The target was the ParD-like antitoxin of a type II toxin-antitoxin system from Polynucleobacter.

Target sequence: MPKVIRLSQNLVMQAREVGGMEGRSPSQQIEYWVRLGKSAEDHSELTGQMLLDIVNAQAQQPNRH

Starting minibinder sequence: MSEEEEERELSPEKKDIYRVLSPLGGEEEVRAKVLLGITIGKAVKAGIPLEEIHRRIAEAMRRARSPREARENLEEVFRRLDEEVAEREAAQ

Predicted starting complex, target first:
């Protein structure tokens, strides 16, 4: 049930607190954090290849049956 | 419920967040990027160079031989970064 999308109450609370200190909305703060994580993914050989492998392994759960 | 969940407007904030999440793929992938960004931002503010943070993460991912191990290694990197930040802030 999508009812109230609780993108993790912890995450939303942190975005509100940190964003408030800098005059940003929670969504703006989340976008900033996404940019930092994406930069880490792109910048070093941490690359999306390993993250994609993790995501693909979960999404590709083979139908063993 | 008169708590934060029923604040005023679900739609505008939800739409903005959804716009950020939708192009990046599934919620788990985006959540992982957000968690990286939170820790990285705190560490940079505490004085840890961004390149060093990237290096620690890259080594944690390269050592992993399975998705589960990669997650465990990354969580440990975050845990240690949080500890360093807390120590630096307490020393101030």
């Amino acid at each position: 049930m999508p009812k109230v999308i609780r993108l993790s109450q912890n995450l939303v609370m942190q975005a509100r607190e940190v964003g408030g200190m800098e005059g940003r909305s929670p969504s703006q703060q989340i976008e900033y954090w996404v940019r930092l994580g994406k930069s880490a993914e792109d910048h070093s050989e941490l690359t999306g290849q390993m993250l994609l492998d993790i995501v693909n392994a979960q999404a590709q759960q083979p139908n063993r049956h | 419920m008169s708590e934060e969940e029923e604040e005023r407007e679900l739609s505008p904030e939800k739409k903005d967040i959804y716009r950020v999440l939708s192009p990046l793929g599934g919620e788990e992938e985006v959540r992982a990027k957000v968690l990286l960004g939170i820790t990285i931002g705190k560490a940079v503010k505490a004085g840890i160079p961004l390149e060093e943070i990237h290096r620690r993460i890259a080594e944690a991912m390269r050592r992993a031989r399975s998705p589960r191990e990669a997650r465990e290694n990354l969580e440990e990197v975050f845990r240690r970064l949080d500890e360093e930040v807390a120590e630096r802030e307490a020393a101030q």

All structures and outcomes described here were predicted by a structural model, and none was verified by experiment.

## Round 1: K14E and E29D

K14E in binder helix 2 and E29D in helix 3 together scored above the starting design, and the double mutant became the incumbent. Neither K14 nor E14 held a steady target contact. E29 had grazed target L52, whereas D29 lay near the like-charged target E41. Elsewhere, binder K45 gained a salt bridge to target E22, and binder I57 settled against target S44. The benefit may have been indirect, and this round could not assign it to either mutation.

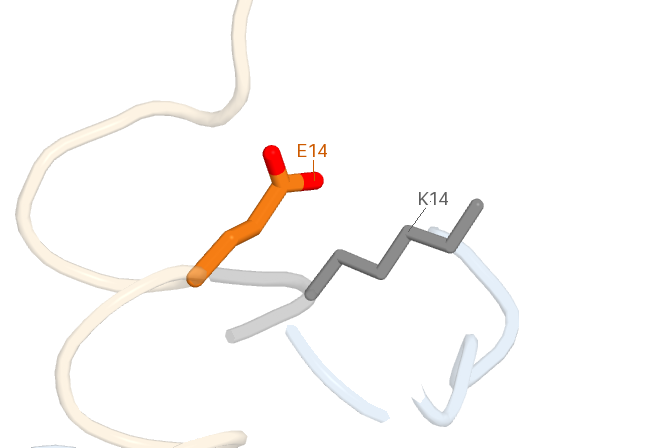
K14E with the old binder overlaid on the new pose, the old side chain in gray and the new in orange; target residues, blue in close-ups, are too distant to appear here. These views use one predicted model apiece and draw its polar contacts as dashes; the text counts only contacts that most of the models share.

## Round 2: H54Y

H54Y, in helix 4, scored below the incumbent. The histidine had hydrogen-bonded to target S39 and rested against S39 and H43. Tyrosine kept that packing and added target A40, but its hydrogen bond went to the backbone of target L36. Binder A32 gained target L52, while binder R71 lost target I54. The smaller ring and its bond to S39 probably suited this site better.

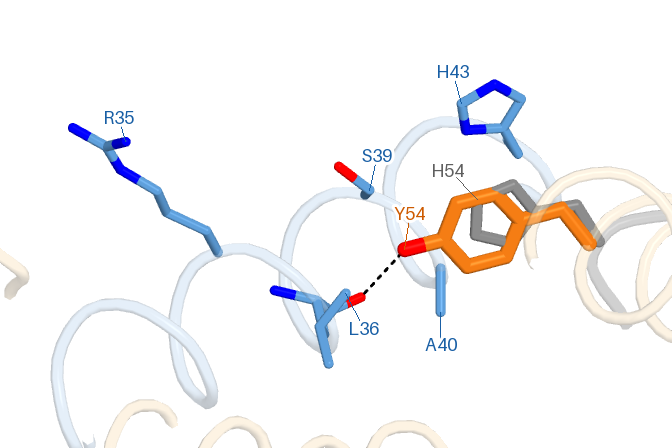
H54Y among target L36, S39, A40 and H43.

## Round 3: L74S

The helix 5 mutation L74S scored level with the incumbent and was not kept. Serine touched target I54, as leucine had. Binder R71 shifted from target I54 to D53, and binder L21 and L35 picked up target I5 and V55, respectively. A large hydrophobic side chain appeared dispensable at position 74.

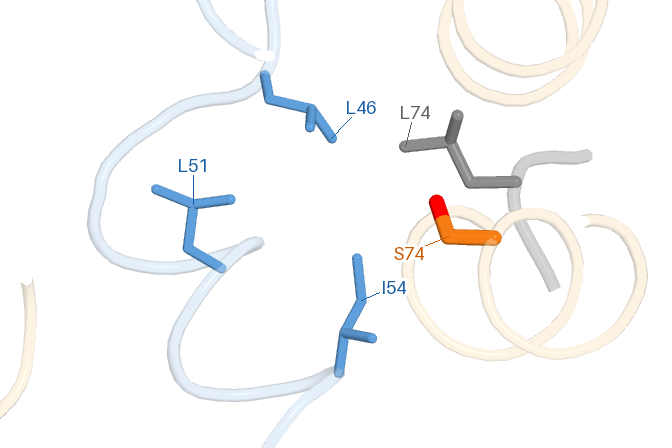
L74S with target L46, L51 and I54.

## Round 4: E13Y

With E13Y in helix 2, the design scored below the incumbent. Glutamate had formed a salt bridge with target R16 and leaned on P26; tyrosine exchanged both for contact with target S27. Binder I17 also lost target V12. New hydrophobic contacts elsewhere, with target V34, I54 and V55, apparently could not make up for the charge pair.

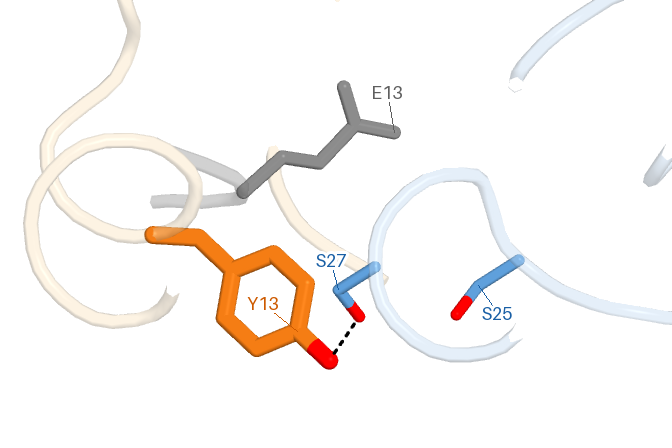
E13Y near target S25 and S27, with the old binder overlaid on the new pose.

## Round 5: I40R

I40R, in helix 3, scored far below the incumbent. Isoleucine had lain against target L36, and with arginine the binder could no longer be placed reliably. A likely cause was the cost of forcing a long, charged side chain into a hydrophobic contact.

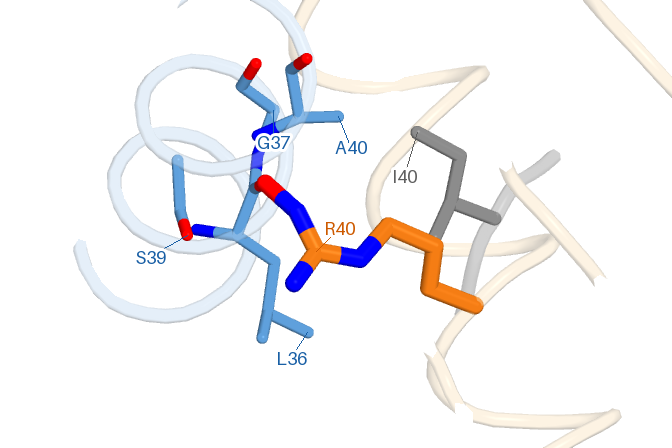
I40R with target L36, G37, S39 and A40.

## Round 6: F78S

The variant carrying F78S in helix 5 scored far below the incumbent. Phenylalanine had packed against target V55, while the serine variant yielded no dependable model of the complex. Removing the ring may have left a cavity at the interface or weakened the binder's own helical packing.

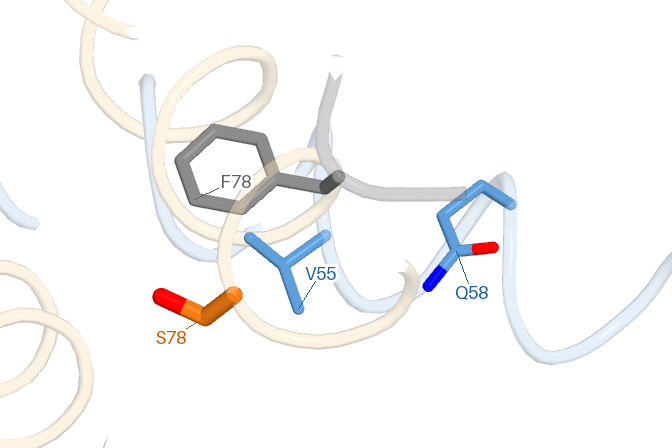
F78S near target V55 and Q58, with the variant overlaid on the earlier design's pose.

## Round 7: L50Y

L50Y, in helix 4, scored about even with the incumbent, which stayed in place. Both side chains contacted target L36, and no other contact changed. The site seemed to have room for a ring without rewarding it.

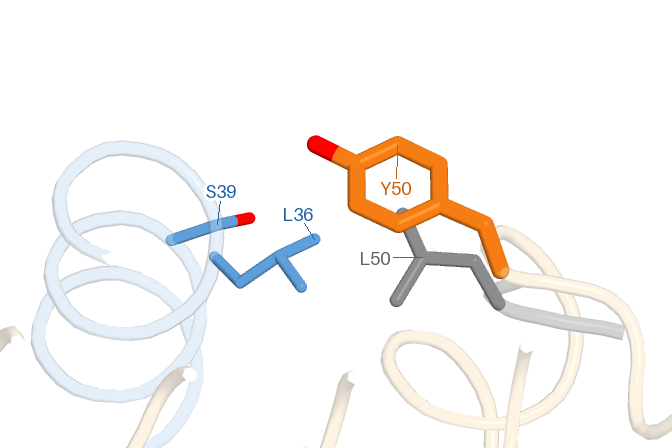
L50Y beside target L36 and S39.

## Round 8: H54F

H54F, in helix 4, scored below the incumbent. Phenylalanine covered target S39, A40 and H43 but could not supply histidine's hydrogen bond to S39, and binder R71 again lost target I54. Taken with H54Y, this suggested that the polar contact mattered more than added aromatic surface.

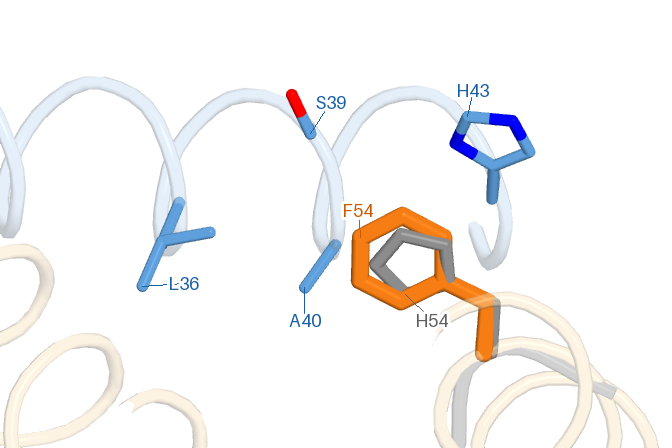
H54F among target L36, S39, A40 and H43.

## Round 9: G37M

Introducing G37M into helix 3 left the design scoring far below the incumbent. The binder's glycine had lightly touched target W33, L36 and G37; with methionine, the placement of the binder became uncertain. Glycine lets helices approach closely, and a bulky side chain probably obstructed that approach.

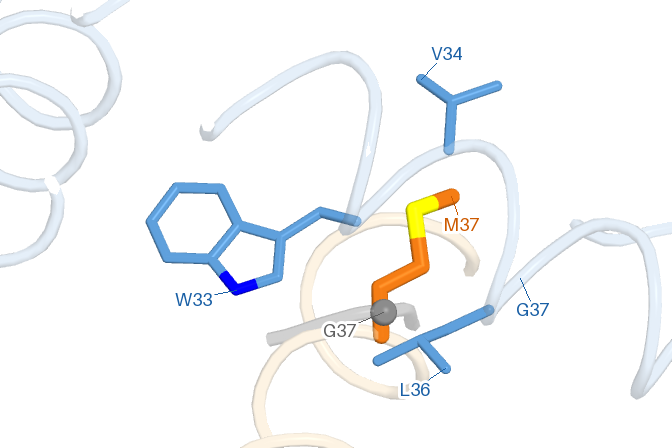
G37M against target W33, V34, L36 and G37, with the variant overlaid on the earlier design's pose.

## Round 10: M61Y

M61Y, in helix 4, scored below the incumbent. Methionine had contacted target S44 and L46, whereas tyrosine contacted L46 and M50. Binder L21 gained target I5, and target I54 exchanged binder R71 for L36 and F78. A rigid ring may have fitted less well than flexible methionine, although the contacts gave no clear explanation.

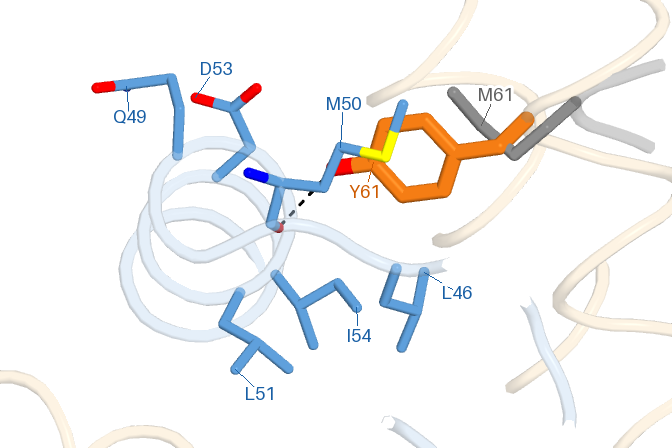
M61Y near target L46, M50 and I54, with the old binder overlaid on the new pose.

## Round 11: D82N

D82N, in helix 5, scored on a par with the incumbent and was set aside. Aspartate and asparagine each only brushed target Q58, so the negative charge seemed to contribute little.

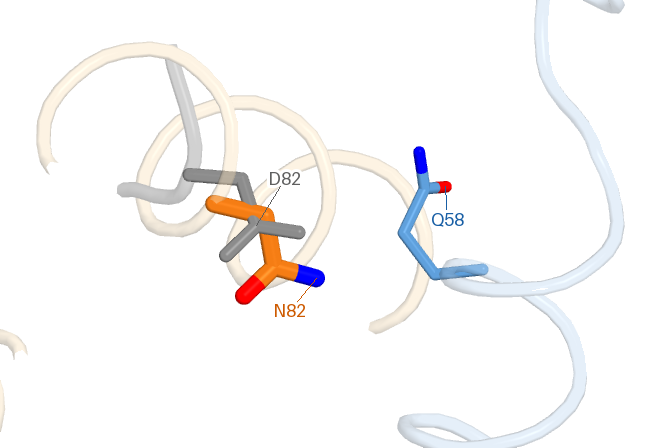
D82N beside target Q58.

## Round 12: L24Y

L24Y, in helix 2, scored above the incumbent and was carried forward. Leucine had reached only target V34, but tyrosine extended across V34, R35 and K38. Binder L21 and V34 also gained contact with target V34. Tyrosine plausibly suited this mixed surface because its ring can lie along the aliphatic stems of arginine and lysine while its hydroxyl tolerates water.

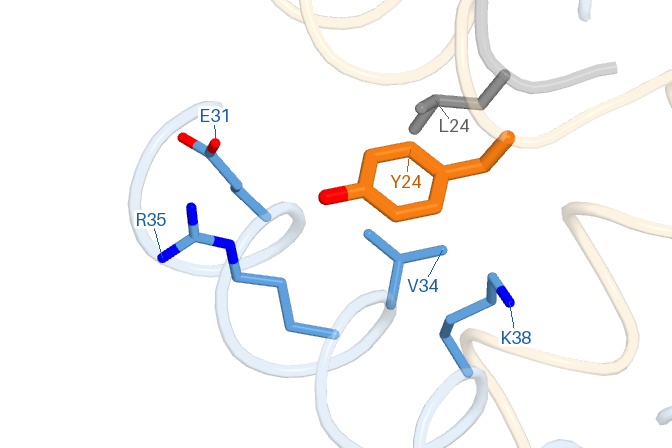
L24Y with target E31, V34, R35 and K38.

## Round 13: D29E

D29E, which restored the starting residue in helix 3, scored below the incumbent. Aspartate had no persistent target contact in this background, and glutamate just reached target L52. Binder H54 gained target A40, but binder A32, L35 and L50 lost target G48, L52 and L36, respectively. The longer side chain may have disturbed packing, which suggested that E29D had contributed in round 1.

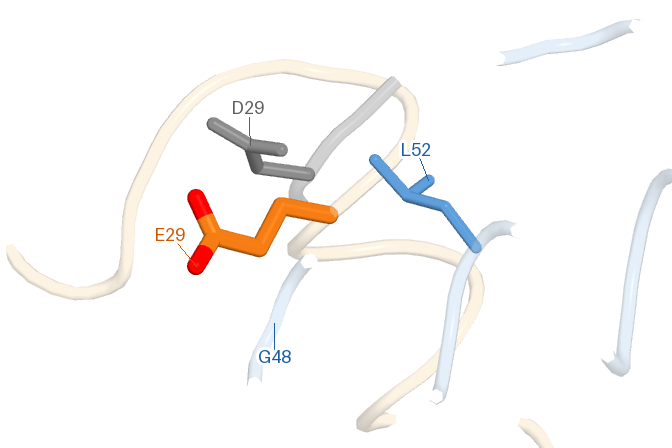
D29E near target G48 and L52.

## Round 14: L21V

The helix 2 variant L21V scored above the incumbent and replaced it. Leucine had contacted target L7, I30 and V34, while valine contacted only I5. Nearby, however, binder I17 gained target L7 and binder V20 gained target S27. The smaller side chain may have let the helix seat better as a whole.

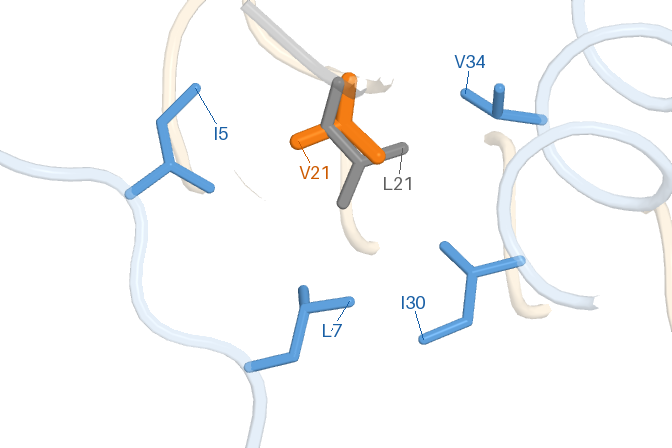
L21V among target I5, L7, I30 and V34.

## Round 15: E7F

With E7F in helix 1, the design scored above the incumbent and took its place. Glutamate had made no lasting target contact. Phenylalanine skimmed target V4, and the adjacent binder E6 came to rest against the same residue. A nonpolar group may have encouraged helix 1 to meet the target's N-terminal loop, though such light contact explained the gain only weakly.

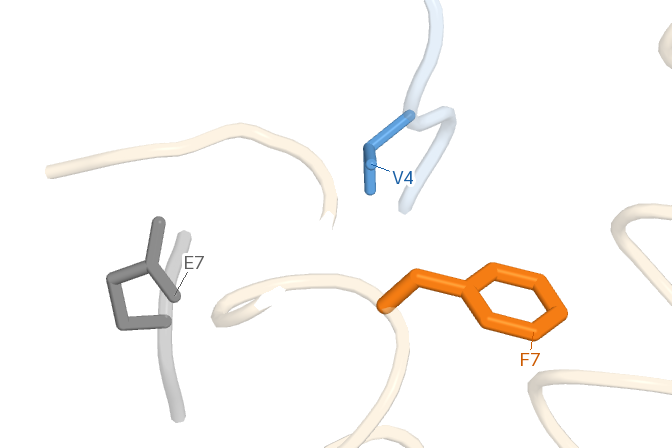
E7F beside target V4, with the old binder overlaid on the new pose.

## Round 16: V44A

V44A, in helix 3, scored below the incumbent. Valine had made glancing contact with target Y32, which alanine did not maintain. Contacts also shifted along the helix: binder A32 moved from target G48 to L51, binder L35 moved from target L52 to V55, binder E28 gained target L52, and binder K33 lost its packing against target E41. Valine may have helped position the helix.

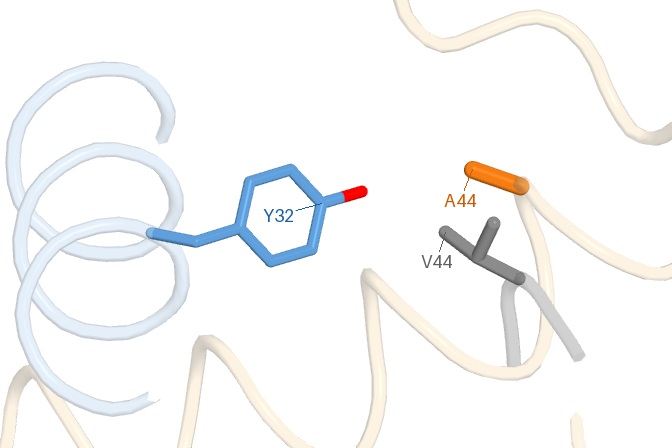
V44A beside target Y32.

## Round 17: K33R and H54F

Combining K33R in helix 3 with H54F in helix 4 gave a design that scored below the incumbent. Arginine preserved lysine's packing against target V34, G37, K38 and E41 and its salt bridge to E41, but brought its charge close to the positive K38. F54 gained target A40 and again lacked the hydrogen bond to S39. Contacts with target G48, L51 and L52 were also lost. Since H54F alone had scored below an earlier incumbent, the effect of K33R remained unresolved.

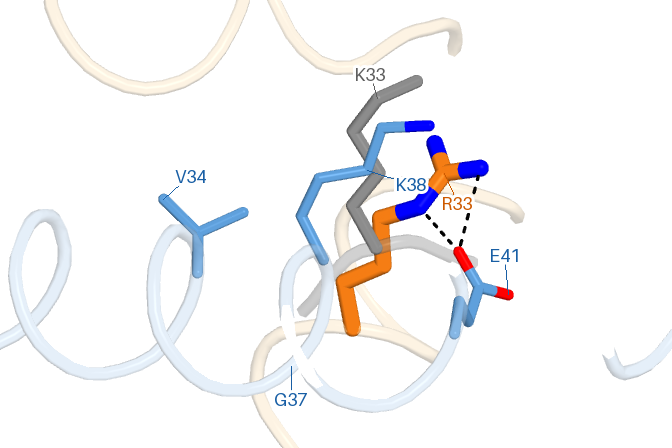
K33R among target V34, G37, K38 and E41.

## The final design and the target's preferences

The best design was the incumbent from round 15, carrying E7F, K14E, L21V, L24Y and E29D. It scored far above the starting design, and its interface was predicted with confidence.

Final sequence: MSEEEEFRELSPEEKDIYRVVSPYGGEEDVRAKVLLGITIGKAVKAGIPLEEIHRRIAEAMRRARSPREARENLEEVFRRLDEEVAEREAAQ

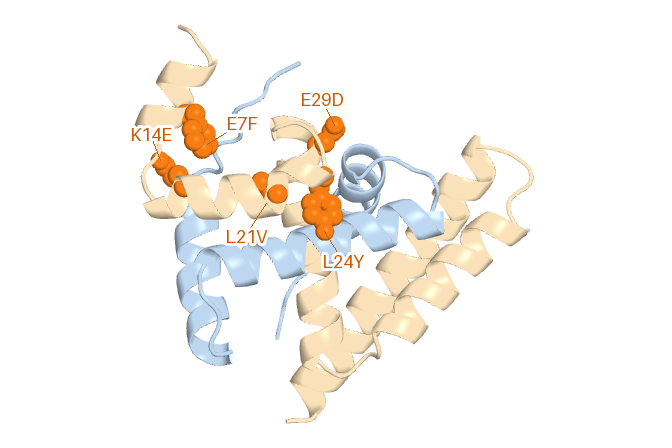
The final complex, with the target in pale blue, the binder in pale orange and side chains that differ from the start as orange spheres.

The predictions favored a closely fitted, largely hydrophobic center. In binder helix 3, V34, L36, I38 and I40 met the target stretch from W33 to G37, while binder F78 covered target V55 and Q58. The largest predicted losses came from adding bulk at binder G37, putting a charge at I40 and removing the ring of F78.

Along binder helix 2, the model preferred a compact hydrophobic residue at position 21, near target I5, and tyrosine at 24, across target V34, R35 and K38. Polar contacts flanked this packing: the predictions favored glutamate at binder position 13, paired with target R16, and histidine at 54, bonded to target S39. Binder K33 and E14 also formed salt bridges with target E41 and R6, respectively, in the final model, although neither position was tested alone.

Elsewhere on the binder, the predictions favored phenylalanine at 7, aspartate over glutamate at 29, valine over alanine at 44 and methionine over tyrosine at 61, while positions 50, 74 and 82 tolerated the mutations tried. They argued against trading a salt bridge or a well-placed hydrogen bond for aromatic bulk, and against crowding the place where the binder and target helices came close together.